Student: The target is a DUF4258 domain-containing protein from Planctomycetota: MPFYRYQWTRESEVHLAENGVTPEDFEEVVGDPDWVQSSRTTGRPIAFGATTTGKYLACVYELLDEVTVLPITAYEPDEG

The starting nanobody, numbered sequentially, is: QVQLVESGGGLVQPGGSLRLSCAASGFTDKHRIMGWFRQDPGKEREFVAALLWFYDIKAYADSVKGRFTISRDNAKNTLYLQMNNPKPEDTAVYYCARKKGGGGNYDVGSYAYWGQGTQVTVSS

Modelled complex:
Amino acid sequence: MPFYRYQWTRESEVHLAENGVTPEDFEEVVGDPDWVQSSRTTGRPIAFGATTTGKYLACVYELLDEVTVLPITAYEPDEG
Amino acid sequence: QVQLVESGGGLVQPGGSLRLSCAASGFTDKHRIMGWFRQDPGKEREFVAALLWFYDIKAYADSVKGRFTISRDNAKNTLYLQMNNPKPEDTAVYYCARKKGGGGNYDVGSYAYWGQGTQVTVSS
Repeated sequence: MPFYRYQWTRESEVHLAENGVTPEDFEEVVGDPDWVQSSRTTGRPIAFGATTTGKYLACVYELLDEVTVLPITAYEPDEG
Repeated sequence: QVQLVESGGGLVQPGGSLRLSCAASGFTDKHRIMGWFRQDPGKEREFVAALLWFYDIKAYADSVKGRFTISRDNAKNTLYLQMNNPKPEDTAVYYCARKKGGGGNYDVGSYAYWGQGTQVTVSS
């Protein structure tokens, strides 16, 4: 996996915190995901994976360039 | 220990349907990822579909979207591939597989456990 630069903003950090997700959790998943897919509606990548803190997350982001990630949102997926 | 056993292959006519099954044993990992791949003789295995088991999240190769459906039965620990409207180019040996870890869900090299395969032949 590439080394990414993450462009965290106050807004994105607060938004993720509302879902119980830290920047560290997000970066752990996006940097080494189990599963990646594109959002059907926006085309944004969604990375899925486990964190060392015991969460399983879906992380939505944009690639601003080959190495720069803009975090958008993250959440724990519902059981299917 | 870990075993994957495919069944349900056979001859099918274009426009018909066929359902493949993969009985899995030896693992119960909640976050397991399983998939279907297919292979013509002398070629590399090609991604068909994958499923993130617990969350029932699915991905498909573009060539099968809208025609094939991956699903699972938790109680039977069984993965399915429903093949609707098959075409002659869908003829192949179909393999059930379980992902071993990181890497793309489309990438053959990301899968460690494989079944023996089941032949699907779509008559022309």

Tutor: Every structure and binding outcome here is computed, not measured.

Student: What does L51D+F54Y+K99R do to the nanobody?

Tutor: It comes out far behind in the prediction. Originally, F54 in CDR2 rests against target E79 and forms a backbone hydrogen bond with G80, while binder L51 and K99 only graze the target. The mutant cannot be placed reliably, so the cause stays open.

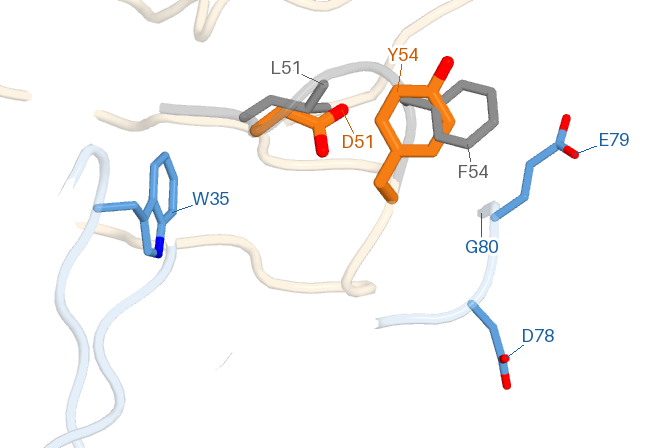
F54Y and L51D on the earlier pose near target W35 and D78 to G80, with old side chains gray, new ones orange and target residues blue. These views use one predicted model apiece and draw its polar contacts as dashes; the text goes by what most predictions agree on, which may be fewer bonds.

Student: And F54S+D56G+K58T?

Tutor: This falls behind the start, with no dependable binding arrangement. It strips away CDR2 side chains that meet target E79 and G80, which may cost useful packing.

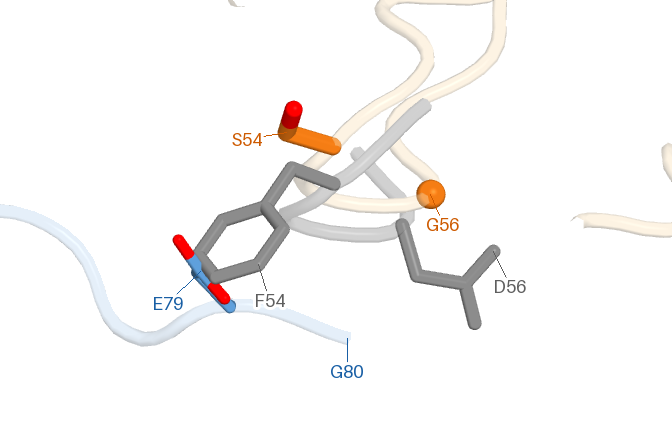
F54S and D56G beside target E79 and G80.

Student: What about I57L+N105Q?

Tutor: It comes out ahead and becomes the working design. Like their predecessors, L57 in CDR2 lies against target W35 and F48, and Q105 in CDR3 meets W35 and hydrogen-bonds to the V36 backbone. Binder K99 now settles against target D34. Similar chemistry with a better fit is plausible, though neither substitution is isolated.

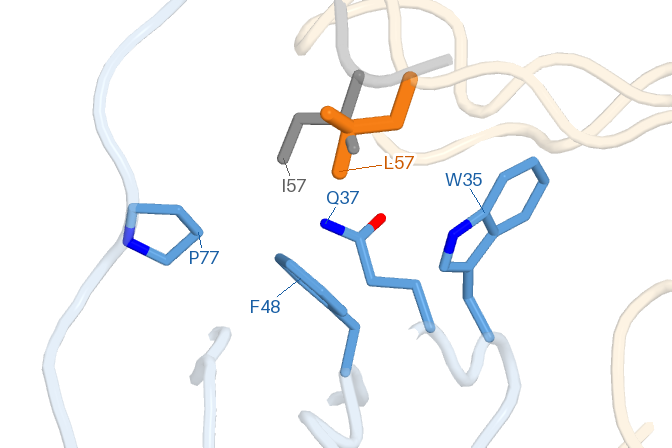
I57L among target W35, Q37, F48 and P77.

Student: How does L51M+F54S+Q105D fare?

Tutor: It lands far behind, without a credible pose. Aspartate is shorter than glutamine and charged, so it may poorly suit target W35 and the V36 backbone. The CDR2 substitutions could also contribute.

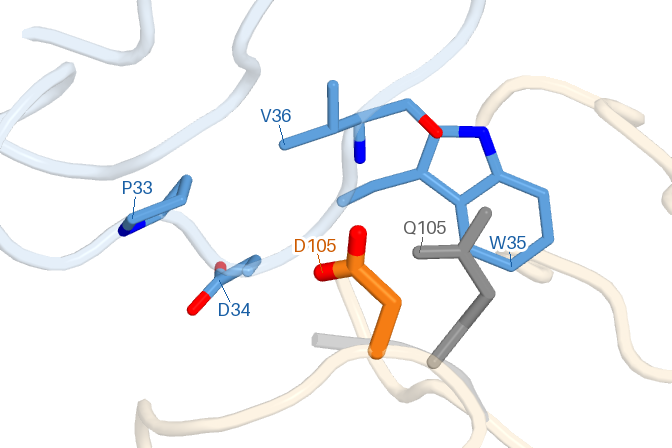
Q105D alongside target P33 to V36.

Student: And K100E alone?

Tutor: The prediction puts it ahead, so it is kept. Neither side chain at this CDR3 position touches the target consistently, and the contacts do not explain why reversing the charge helps.

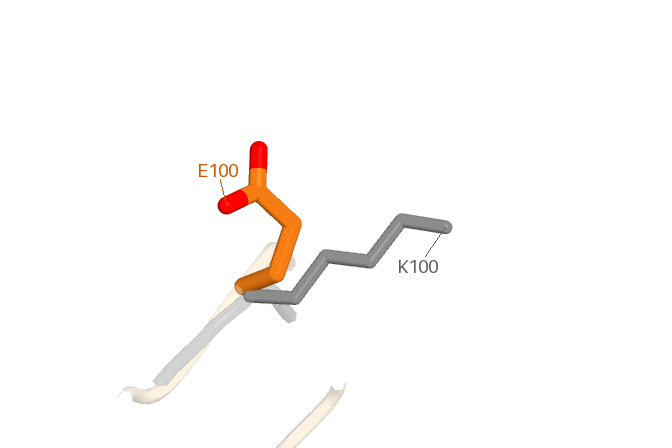
K100E, with no target residue near enough to draw.

Student: What happens with I33L+L51M?

Tutor: It trails the working design. L33 in CDR1 still meets target D34 and W35, M51 still only brushes W35, and CDR2 even gains contacts. Isoleucine's branching may fit better, but the contacts show no clear cause.

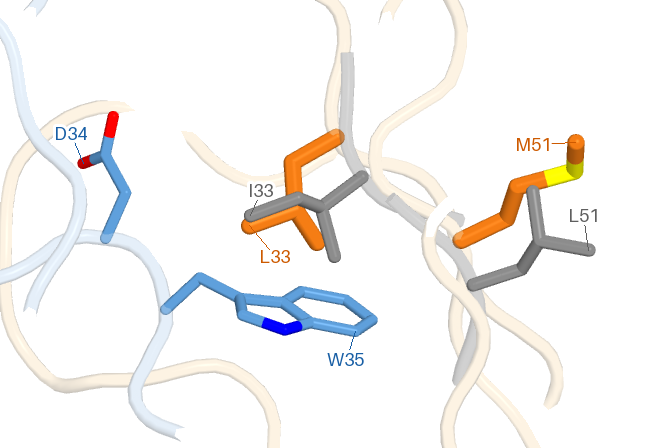
I33L and L51M near target D34 and W35.

Student: What about H31Y+Y55F?

Tutor: It comes out about level and is not adopted. Y31 preserves histidine's contacts with target Y56 and D78, hydrogen bond included. Lacking a hydroxyl, F55 loses its hydrogen bonding to D78 but lies against target Y56 and P77, suggesting that the ring matters more.

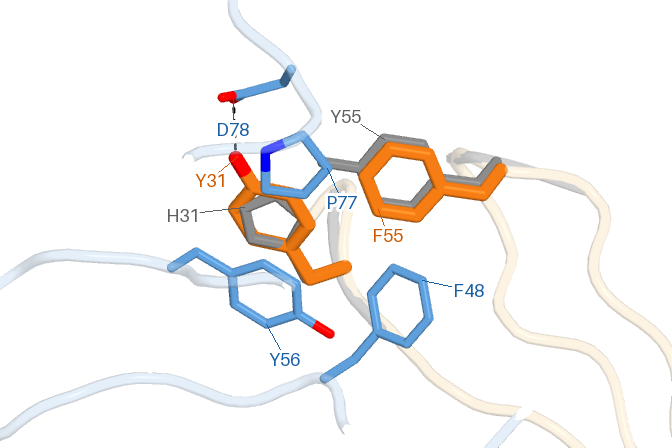
Y55F and H31Y with target F48, Y56, P77 and D78.

Student: And L51F+L52F+G103E?

Tutor: That drops far behind, and its placement is uncertain. A ring may crowd the spot where binder L52 meets target W35 and F48. Glutamate also brings negative charge where the G103 backbone bonds to acidic target D32. Either could hurt, as could the bulkier F51.

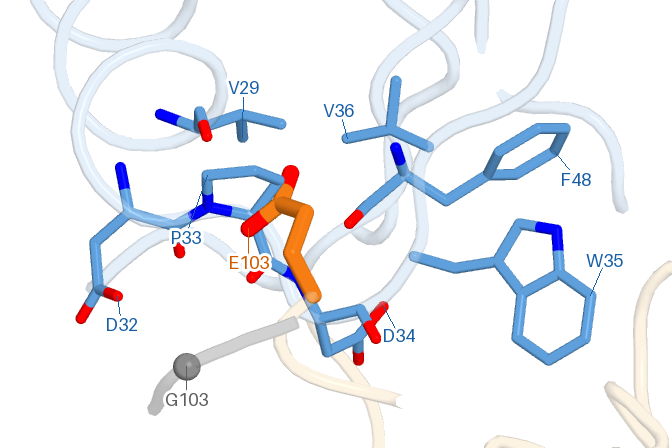
G103E on the earlier pose, near target D32, P33, D34 and W35.

Student: How about I33R+Q105E?

Tutor: It also finishes far behind, with no trustworthy pose. Both original residues lie against target W35, so the likely lesson is that this ring's surroundings suit uncharged side chains.

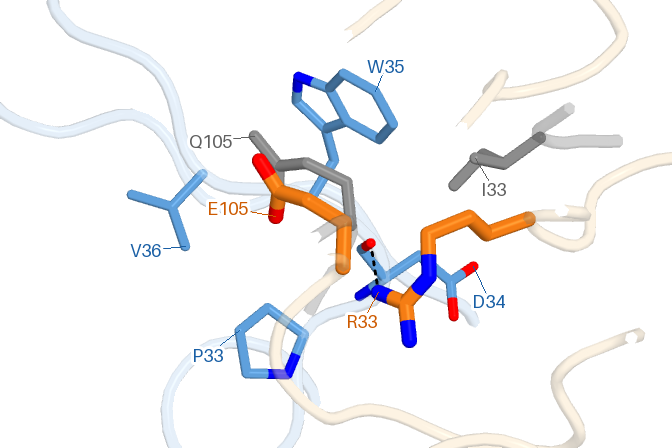
I33R and Q105E beside target P33 to V36.

Student: What does H31Y+L52H+Y55F give?

Tutor: Roughly a tie, so the working design stands. H52 keeps target W35 and trades F48 for a hydrogen-bonded contact with Y56, while binder F55 picks up F48. Positions 31 and 55 stop bonding to target D78, and binder G103 gains a backbone bond to P33. These changes may offset each other.

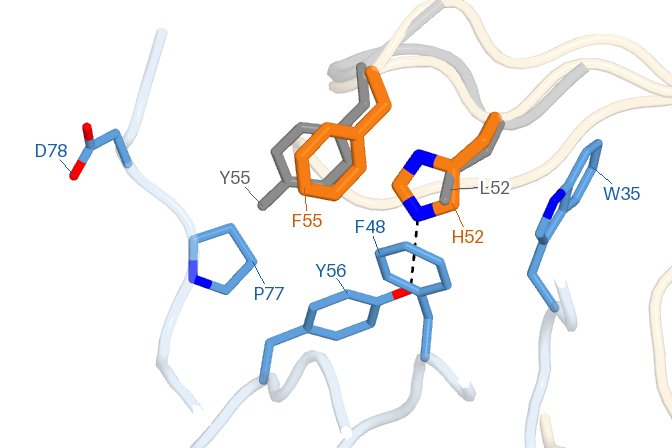
Y55F and L52H among target W35, F48, Y56, P77 and D78.

Student: And I33T by itself?

Tutor: It comes out behind. Threonine retains target W35 but loses the packing against D34, suggesting that this position needs isoleucine's larger hydrophobic surface.

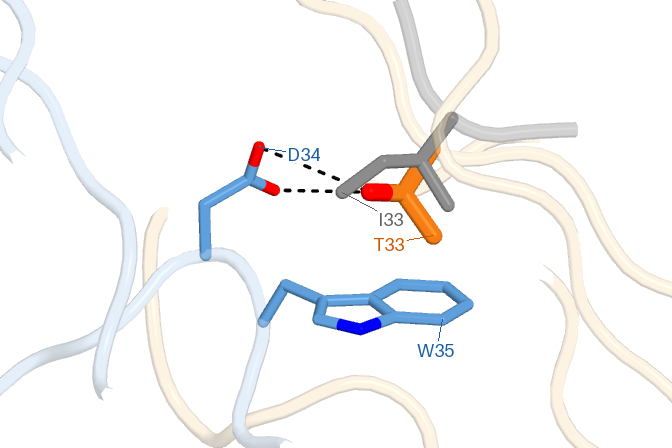
I33T next to target D34 and W35.

Student: What about G101R?

Tutor: This moves ahead and joins the working design. Glycine has no lasting contact, whereas arginine reaches from CDR3 to form a salt bridge with target E28 and a hydrogen bond to the backbone of target A50. Binder G102 and G103 also gain backbone bonds to target D34 and P33. A long, positive side chain seems to suit this acidic patch.

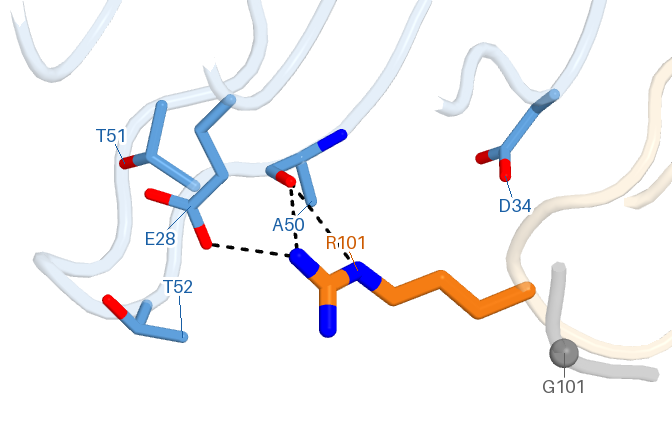
G101R with target E28, D34 and A50 to T52.

Student: How does Y55F+K58T+G103K compare?

Tutor: It is ahead in the prediction, and all three are carried forward. F55 gives up the hydrogen bond to target D78 but adds F48 to its contacts with Y56 and P77. T58 remains marginal, and K103 keeps the backbone bonds to target D32 and P33. Better aromatic packing or positive charge near D32 might explain the gain.

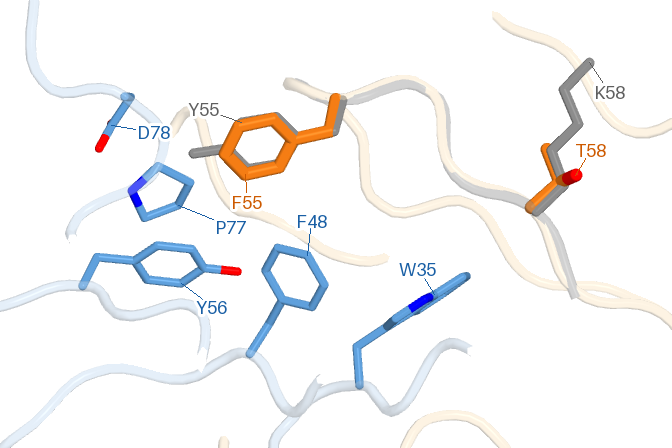
Y55F and K58T near target W35, F48, Y56, P77 and D78.

Student: And R32F+L57I+K103G?

Tutor: That mutant falls behind. I57 holds target W35 and Q37 but loses F48. Binder position 32 has no stable contact either way, and G103 retains the backbone bonds. Leucine's reach to F48 may matter, though so may the removed positive charges.

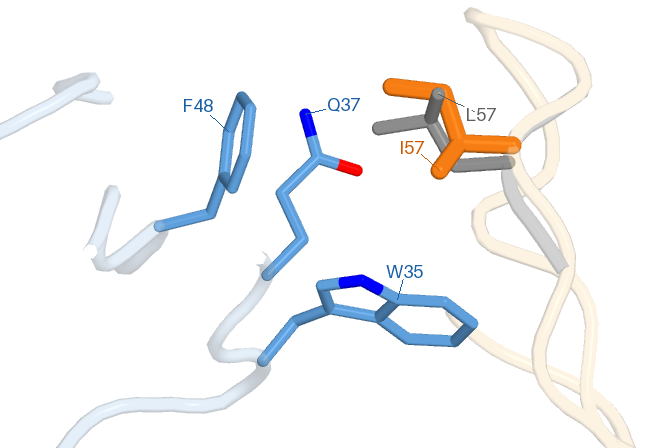
L57I beside target W35, Q37 and F48.

Student: What happens with L51F+F55L+G102S?

Tutor: The prediction places it far behind. L55 loses target Y56, binder L52 loses F48, and the larger F51 still hardly reaches W35. S102 bonds to target D32, replacing glycine's backbone bond to D34. Thinner aromatic packing and a shifted CDR3 are both plausible causes.

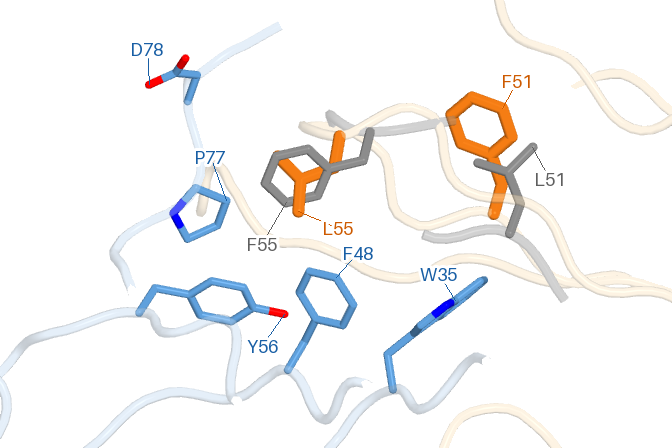
F55L and L51F with target W35, F48, Y56, P77 and D78.

Student: What about H31V+L57G+Q105Y?

Tutor: It ends up far behind. V31 lets go of target Y56 and D78, and G57 has no side chain to cover W35, Q37 and F48. Y105 meets W35 but loses the bonds to the target's D34 and V36 backbone. Binder K30 and F55 lose contacts too, and new ones with target E79 and Y56 apparently cannot compensate.

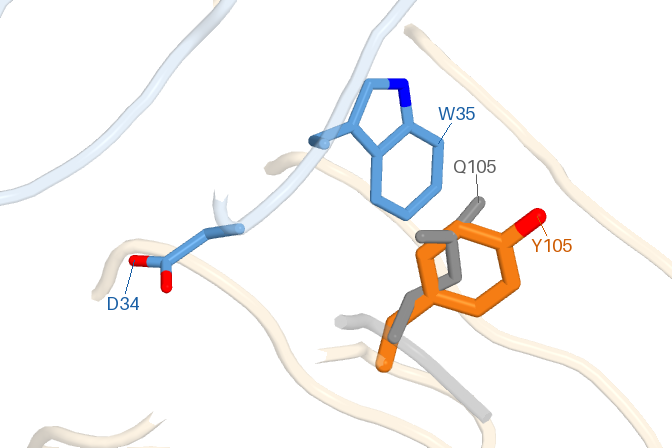
Q105Y near target D34 and W35, with the old binder laid onto the new pose.

Student: And I33P+K103R?

Tutor: Far behind as well, although both positions keep their contacts. In CDR1, K30 and H31 lose their bonds to target D78, while R32 gains a salt bridge to target D34. Proline may distort that loop, but its effect is not isolated.

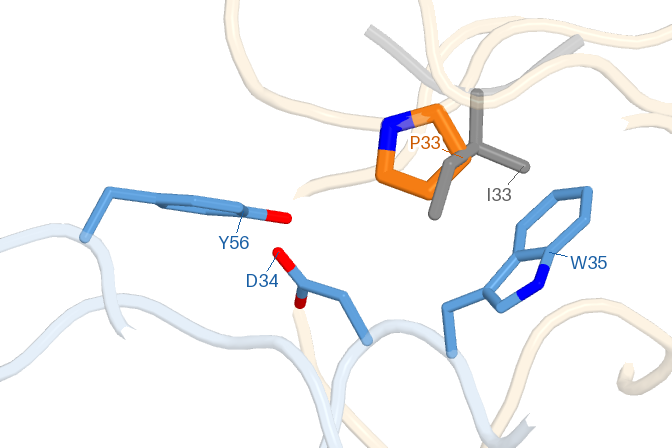
I33P beside target D34, W35 and Y56.

Student: How does I33E+L57P+T58G do?

Tutor: It trails by a wide margin and has no reliable pose. Glutamate would put negative charge beside target D34, while proline and glycine could unsettle the CDR2 stretch facing W35 and F48.

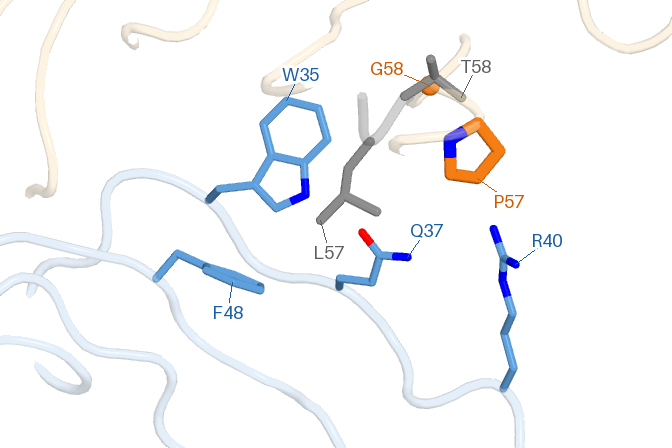
L57P and T58G on the earlier pose, near target W35, Q37, R40 and F48.

Student: What about H31Y+I33V+F54S?

Tutor: It comes out behind. V33 no longer reaches target D34, echoing threonine. Binder positions 30, 31 and 54 lose target D78, and F55 loses F48. New contacts with target E79 and G80 seem a poor exchange.

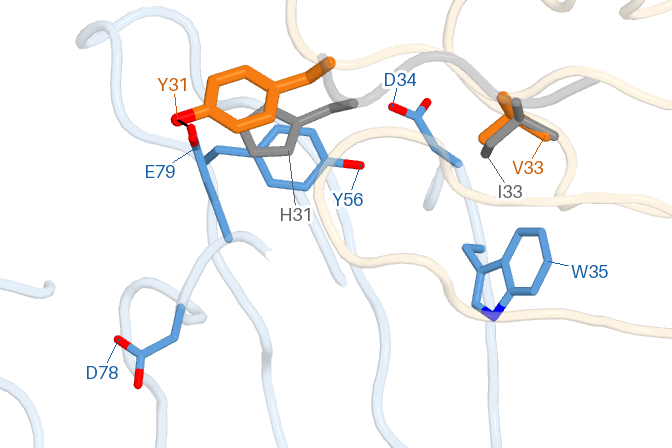
H31Y and I33V among target D34, W35, Y56, D78 and E79.

Student: Which design is best overall?

Tutor: The one carrying Y55F+I57L+K58T+K100E+G101R+G103K+N105Q, which comes out far ahead of the start, with a confidently predicted interface: QVQLVESGGGLVQPGGSLRLSCAASGFTDKHRIMGWFRQDPGKEREFVAALLWFFDLTAYADSVKGRFTISRDNAKNTLYLQMNNPKPEDTAVYYCARKERGKGQYDVGSYAYWGQGTQVTVSS

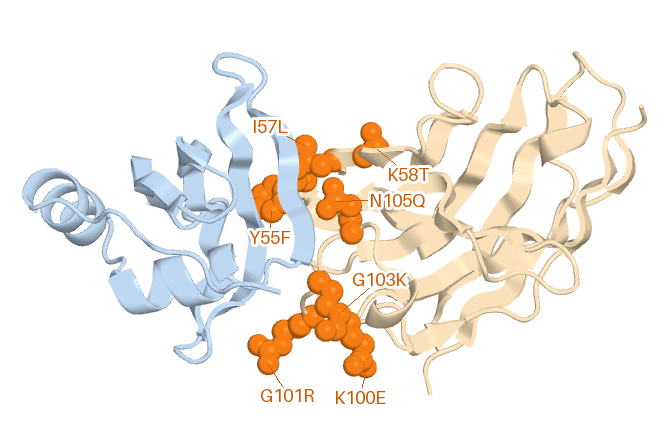
The final complex, with the target pale blue, the binder pale orange and side chains differing from the start as orange spheres.

Student: So what does this target want from a binder?

Tutor: The predictions favor hydrophobic cover for target W35 from binder I33, A50, L52, L57 and A59, with both leucines also reaching F48. They prefer isoleucine at 33 and an aromatic ring at 55, facing target F48, Y56 and P77, where a hydroxyl appears dispensable.

Around that core, they favor hydrogen bonds from CDR3 residues 102 to 105, mostly through the backbone, to the target's D32 to V36 stretch, with neutral glutamine at 105. Binder K30 and H31 supply a positive charge and a hydrogen bond for target D78, which F54 also touches. Arginine is favored at 101, although its salt bridge to target E28 is not among the final design's steady contacts. Positive charge is no universal rule, as K100E shows.

Mutants fare poorly when they put charge at 33 or 105, proline at 33 or 57, or smaller side chains at 33, 54, 55 or 57. Every mutant replacing L51 also falls behind, despite its slight contact. Most of these warnings come from combined substitutions, so the blame on any single one remains an inference.